Reading a minibinder's interface with a Streptomyces DUF4352 protein

The starting design is a 71-residue minibinder that lays its second helix across the target and pairs a short strand with one of the target's own. That target is a DUF4352 domain-containing protein from Streptomyces. Every structure here, and every gain, loss or tie, is computed rather than measured.

Target sequence: MKAGQTVTATTEDGAAAITLLSVENTTAIGDAKADAGQQFVIYTMQVKNLGDTVWDTYWLGSPRWSGADGEAVNPVFVAGPEDPDLIPYRPFSSTPEPRPGEHVKATQVLGVPNNPGTLQFEDSEGNTQFNIAITR

Starting binder: SMRLINEAKRRVLAEHRAGPLTRREILKALRKNIQALASAANAPVRVSEAMFQRLIDKVLAGDDSDVPDNN

Computed backbone of the complex, before any changes:
């Protein structure tokens, strides 16, 4: 999925509309520099609960990385950098789970290899719901 | 820094003792506390998945000893 697109994710918690509001990749956020061979990936999502029970957003903060070179790694959790343009919202772990009819917005900062690749979003049942490609 | 990470672990261990948490709930609480402590200290922190698993294991074991840097 690309910035501005909305997908419907259906899990055991029901359906939610997930809008990718922005995605950026960079080697620096202010004074915080990515480790050698690494980059920051920063994505912002809106999640609207279309169902009738509380909807689990936890897996949206924990994608897999699949490099274009074939390397799969677990992304590094990044905390502390502040930039109101790149990081307008708190991460998923600091964001309430949306109740029916509610929406939430979250920004996640992850460290990944400094190569093109894909963030792969698998729900808590292990089903792939969507991907975000990181080119360059 | 490991200081902030171990402080977050101690806070989550206190939460777990007050009301037992699952592994997933512990991970979410660790991320929340690390984010809060890193922001308050204006000190960026990076935490690998392997480090999270070690922190979770200590919380589940009730072990309040620090996780060493680069074990």
């Amino acid at each position: 999925m690309k910035a501005g697109q909305t997908v419907t994710a259906t899990t055991e918690d029901g359906a939610a509309a997930i809008t990718l509001l922005s995605v950026e990749n960079t080697t620096a956020i202010g004074d915080a520099k990515a480790d050698a061979g690494q980059q920051f990936v920063i994505y912002t999502m809106q999640v609207k609960n279309l169902g009738d029970t509380v909807w689990d957003t936890y897996w949206l903060g924990s994608p897999r990385w699949s490099g274009a070179d074939g390397e799969a790694v677990n992304p590094v959790f990044v905390a502390g950098p502040e930039d109101p343009d790149l990081i307008p919202y708190r991460p998923f772990s600091s964001t309430p789970e949306p109740r029916p009819g509610e929406h939430v917005k979250a920004t996640q900062v992850l460290g990944v290899p400094n190569n093109p690749g894909t963030l792969q979003f698998e729900d808590s049942e292990g089903n792939t719901q969507f991907n975000i490609a990181i080119t360059r | 820094s490991m200081r902030l990470i171990n402080e977050a672990k101690r806070r989550v261990l206190a939460e777990h003792r007050a009301g037992p948490l699952t592994r997933r709930e512990i991970l979410k609480a660790l991320r929340k506390n690390i984010q809060a402590l890193a922001s308050a200290a204006n000190a960026p922190v990076r935490v690998s998945e392997a480090m999270f698993q070690r922190l979770i294991d200590k919380v589940l074991a009730g072990d309040d000893s620090d996780v060493p840097d680069n074990n």

The binder's helix runs past the target's Tyr58, Phe77 and Ala79, with binder Arg24 and Lys28 forming salt bridges to target Asp56 and Glu97. In the binder's strand, Val45 and Val47 make backbone hydrogen bonds to target Ala79 and Phe77. Each mutant alters the binder and is compared with the incumbent, the best design so far.

What follows from asparagine in place of Gln35 and histidine in place of Arg46? Predicted binding is about unchanged. The shorter helix amide still rests on target Ala79 and Pro91. In the strand, histidine gives up a salt bridge to target Asp35 and a hydrogen bond to the Lys33 backbone, but hydrogen-bonds to Asp35 and lies against Phe40 and Val78, perhaps an even trade.

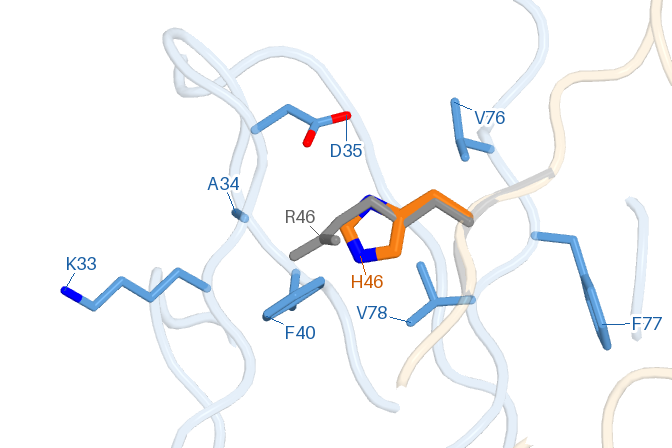
Histidine in place of Arg46 near target Lys33, Asp35, Phe40 and Val78, with the old side chain gray, the new orange and the target's residues blue. Only one of the repeated predictions is pictured each time, with dashes for its possible hydrogen bonds; the text goes by what most predictions agree on, which may be fewer bonds.

Might valine in place of Leu27, with leucine in place of Arg31, bind more poorly? Yes, far poorer binding is expected. Valine keeps the contact with target Tyr58. Leucine touches target Tyr58, Phe77 and Ser93 but cannot make arginine's hydrogen bonds to Ser62 and the Gly61 backbone. Either substitution could be responsible.

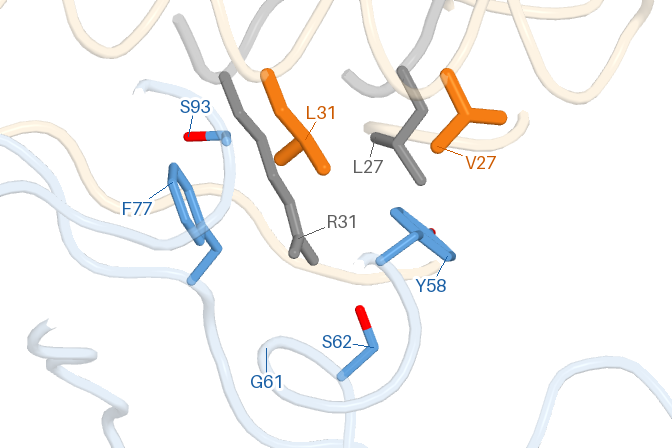
Leucine in place of Arg31 and valine in place of Leu27, near target Tyr58, Ser62 and Phe77.

Is asparagine in place of Arg31 worthwhile alongside glutamate in place of Arg46? Probably not; predicted binding falls steeply. Asparagine reaches only target Ser93, losing Phe77 and both hydrogen bonds. Glutamate puts a negative charge beside target Asp35, so repulsion plausibly contributes.

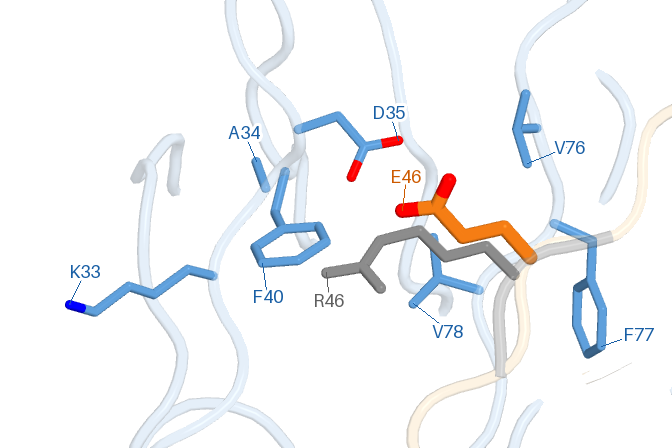
Glutamate in place of Arg46, near target Asp35 and Val76.

What comes of phenylalanine in place of Lys28, with histidine in place of Arg46? Modelled binding stays much the same. The phenyl ring lies against target Tyr58 and Ser93, sacrificing the salt bridge to Glu97, while histidine again hydrogen-bonds to Asp35. Two salt bridges thus appear replaceable.

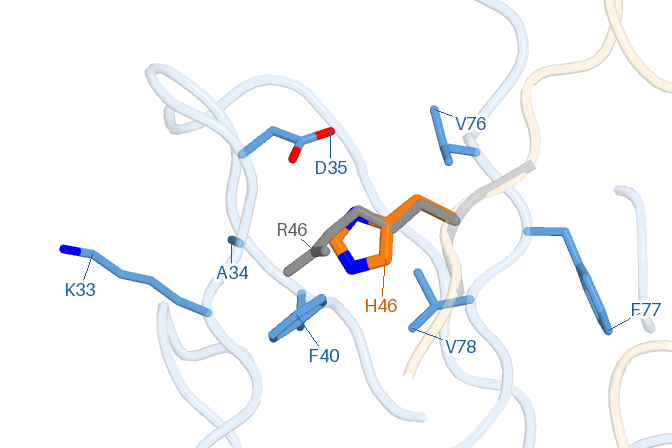
Histidine in place of Arg46, near target Asp35, Phe40 and Val78.

Would aspartate in place of Glu49 weaken binding? No; it is predicted to be similar. The shorter acid, in the third helix, still touches target Asn74 and adds a hydrogen bond to it, without evident benefit.

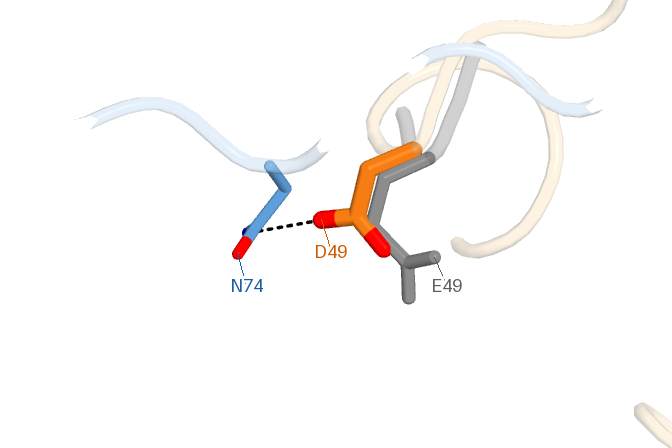
Aspartate in place of Glu49, beside target Asn74.

Do phenylalanine in place of Ile34 and isoleucine in place of Ala43 pay off? Probably not; a large loss is predicted. The helix still meets target Phe77 through the new ring, and the loop isoleucine only grazes target Ala79 and Gly80. The added bulk may fit badly, but the contacts do not show why.

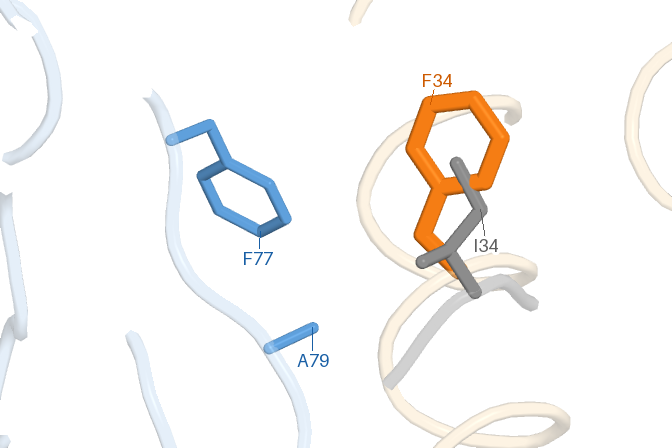
Phenylalanine in place of Ile34, near target Phe77 and Ala79.

What is the effect of phenylalanine in place of Arg31 and leucine in place of Phe52? Computed binding becomes much weaker. The new ring meets target Phe77 and Ser93 without arginine's hydrogen bonds, while leucine offers Phe77 a smaller surface from the third helix. A new hydrogen bond from binder Ser39 to target Glu82 does not rescue the mutant.

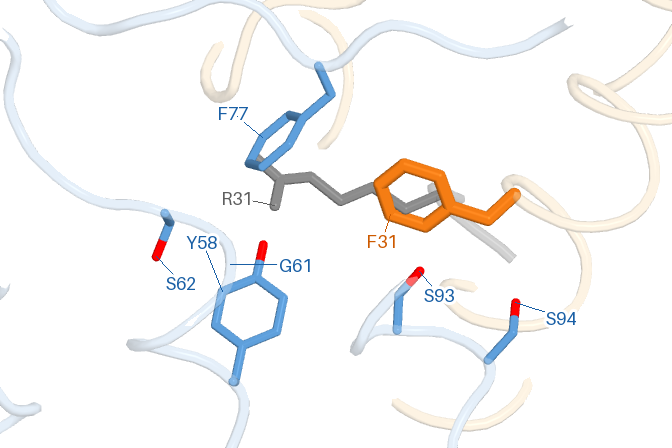
Phenylalanine in place of Arg31, near target Ser62, Phe77 and Ser93.

Might glutamine in place of Arg31 bind less well? No; it is expected to bind better, and this mutant becomes the incumbent. Glutamine rests on target Phe77 and Ser93, and it too loses the bonds to Gly61 and Ser62, so their loss alone cannot explain the earlier setbacks. A slender, neutral, polar side chain may simply fit here better.

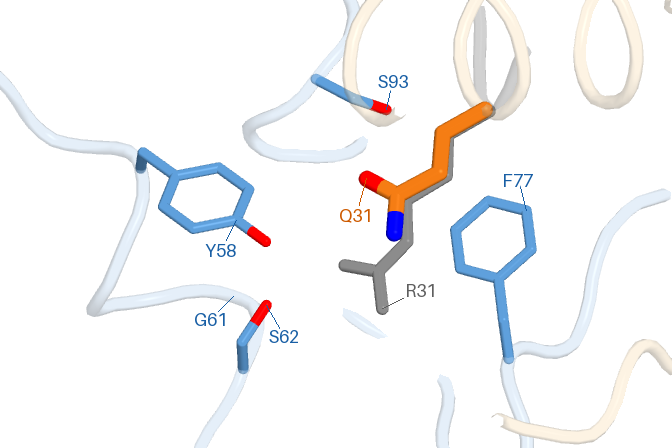
Glutamine in place of Arg31, near target Gly61, Ser62, Phe77 and Ser93.

Are alanine in place of Leu27 and histidine in place of Gln31 worth having? Probably not; binding is predicted to drop sharply. Alanine scarcely reaches target Tyr58, while histidine keeps Phe77 and Ser93 and adds a hydrogen bond to Tyr58. A rigid ring may suit position 31 poorly, though alanine's share is unknown.

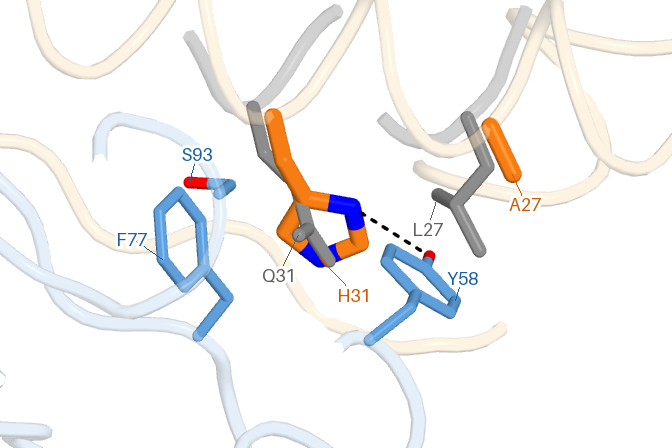
Histidine in place of Gln31 and alanine in place of Leu27, near target Tyr58, Phe77 and Ser93.

What happens with glutamate in place of Arg24 and aspartate in place of Ala38? Predicted binding becomes far weaker. Glutamate turns the salt bridge with target Asp56 into a meeting of like charges and leaves Tyr58. Aspartate hydrogen-bonds to the target's Gly80 backbone but brings charge against nonpolar Ala79, which binder Gln35 stops touching. Both could be costly.

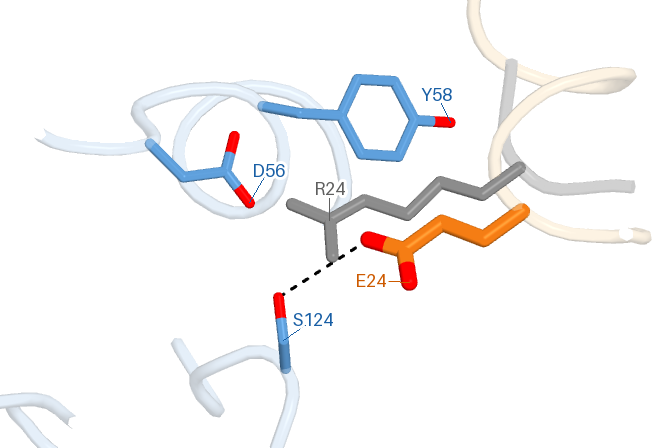
Glutamate in place of Arg24, near target Asp56 and Tyr58.

Should glutamate in place of Leu27 bind more poorly? No; similar binding is expected. Glutamate only brushes target Tyr58, but binder Gln31 now contacts and hydrogen-bonds to that tyrosine, perhaps compensating. Close packing from position 27 seems optional.

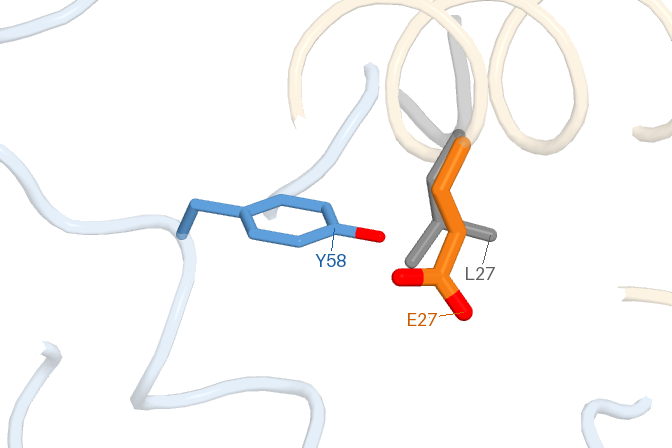
Glutamate in place of Leu27, beside target Tyr58.

Is methionine in place of Leu27 worthwhile with glycine in place of Asn42? Probably, yes; a gain is predicted, and both substitutions enter the incumbent. Flexible methionine lies on target Tyr58 as leucine does, and neither loop residue holds a steady contact. Binder Ile34 regains its contact with target Phe77, hinting at a subtle reseating, but neither substitution can claim the credit.

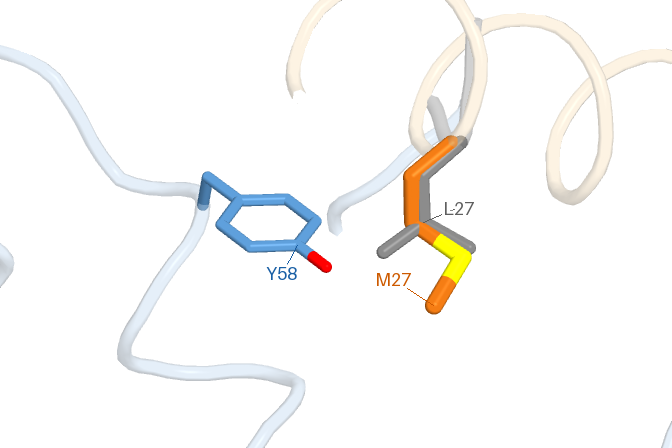
Methionine in place of Leu27, beside target Tyr58.

What does histidine in place of Val47 do? Modelled binding becomes much weaker. The strand keeps its backbone hydrogen bond to target Phe77, and histidine now leans on that residue. However, binder Gln31 and Ile34 lose Phe77, and binder Glu49 loses target Asn74. The larger ring seems to push its neighbors away.

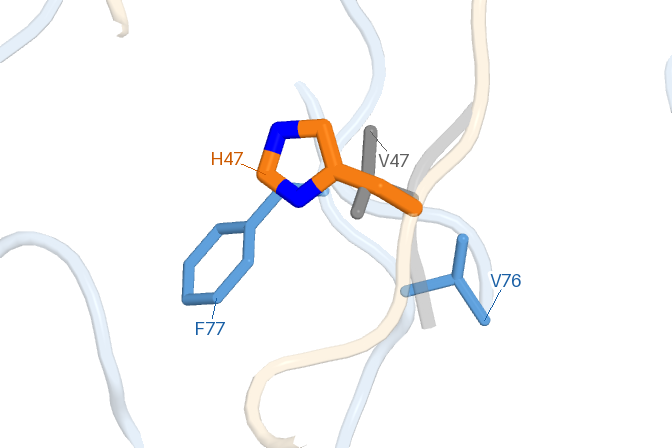
Histidine in place of Val47, near target Val76 and Phe77.

Might leucine in place of Phe52, on its own, weaken binding? Yes, poorer binding is expected. Leucine hardly reaches target Phe77, suggesting that the larger aromatic side chain is needed to span the gap.

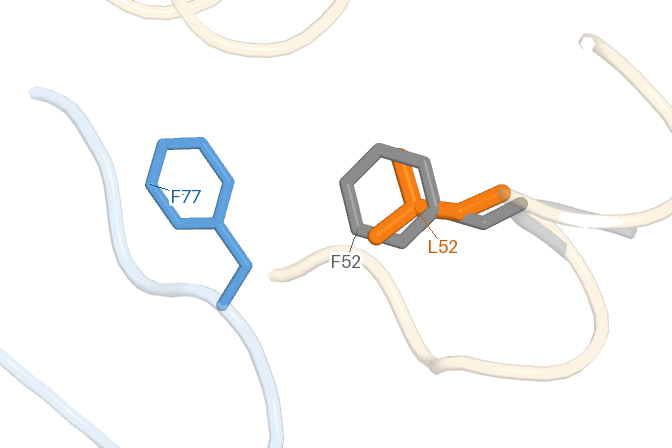
Leucine in place of Phe52, beside target Phe77.

Does tryptophan in place of Pro44 pay off? Probably, yes; binding is predicted to improve, making this the incumbent. From the binder's loop, proline touches only target Ala32 and Pro81. Tryptophan adds Ile29, Val78, Ala79 and Gly80 and hydrogen-bonds to Asp31, while binder Gln35, Ala38 and Ser39 also engage target Gly80. The broad indole appears to cover a largely nonpolar patch that proline leaves open.

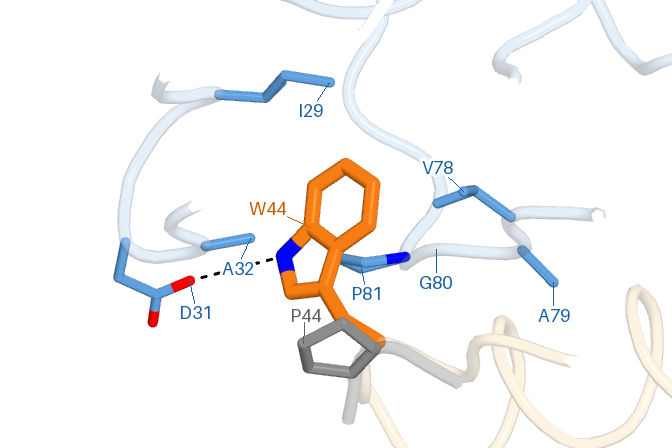
Tryptophan in place of Pro44, among target Ile29, Asp31, Ala32, Val78 and Pro81.

What follows from histidine in place of Gln35 and asparagine in place of Gly42? Predicted binding hardly moves. Histidine keeps target Pro91 and trades Ala79 and the Gly80 hydrogen bond for Arg90. Binder Ala38 and Ser39 also release Gly80, while Trp44 gains target Ile87. Asparagine, like glycine, just skims target Pro81, so glycine looks dispensable.

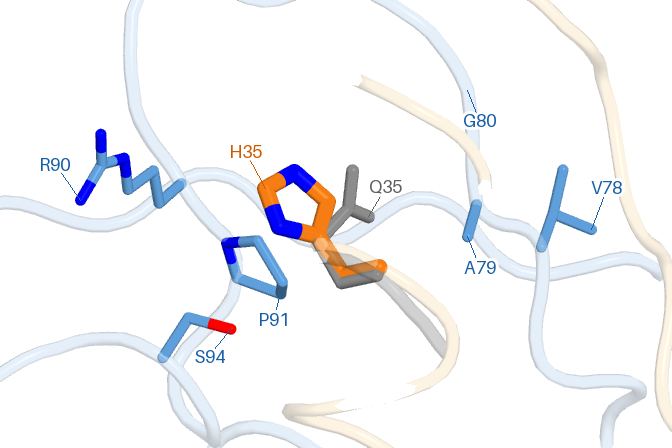
Histidine in place of Gln35, near target Ala79, Gly80, Arg90 and Pro91.

Would tyrosine in place of Arg24, with glutamate in place of Val47, bind less well? Yes, weaker binding is expected. Tyrosine replaces the salt bridge to target Asp56 with a hydrogen bond and touches Tyr58 and Ser124. Glutamate preserves the strand pairing but brings charge near target Phe77. Either change might account for the loss.

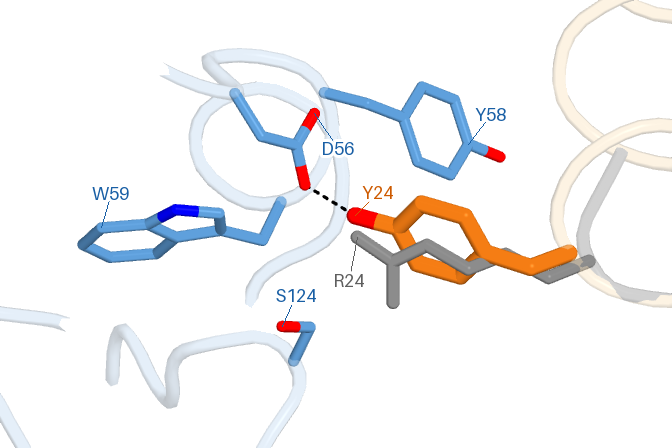
Tyrosine in place of Arg24, near target Asp56, Tyr58 and Ser124.

Are leucine in place of Met27 and aspartate in place of Glu49 worth adopting? Not for binding; little change is expected. Both methionine and leucine now only graze target Tyr58, and aspartate again hydrogen-bonds to Asn74. Methionine, too, appears dispensable in this setting.

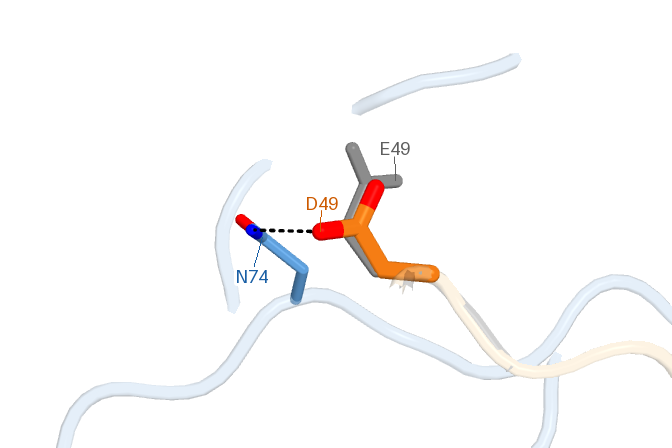
Aspartate in place of Glu49, beside target Asn74.

The best design overall carries Met27, Gln31, Gly42 and Trp44. It is predicted to bind far better than the start, with a confidently modelled interface.

Its sequence: SMRLINEAKRRVLAEHRAGPLTRREIMKALQKNIQALASAAGAWVRVSEAMFQRLIDKVLAGDDSDVPDNN

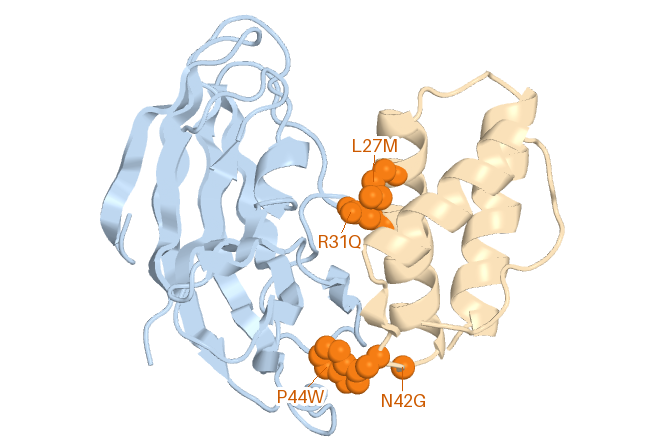
The whole final complex, with the target pale blue, the binder pale orange and side chains differing from the start as orange spheres.

What, then, does this target want? The predictions favor a binder that pairs its strand with target Phe77 and Ala79 and surrounds Phe77 with well-fitted side chains: glutamine at 31, compact valine at 47, phenylalanine at 52 and probably isoleucine at 34. They also favor tryptophan at binder position 44, covering target Ile29, Ala32 and Val78 through Pro81. Arginine at 24 appears to suit target Asp56, and arginine or histidine at 46 suits target Asp35. Binder positions 27, 28, 35, 42 and 49 allow some latitude.

The predictions disfavor histidine at 47 and leucine at 52. Less certainly, since these come only in paired substitutions, they warn against acids at 24, 38, 46 and 47, and rings at 31 and 34. Extra hydrogen bonds alone do not reliably improve predicted binding; fit seems to matter more.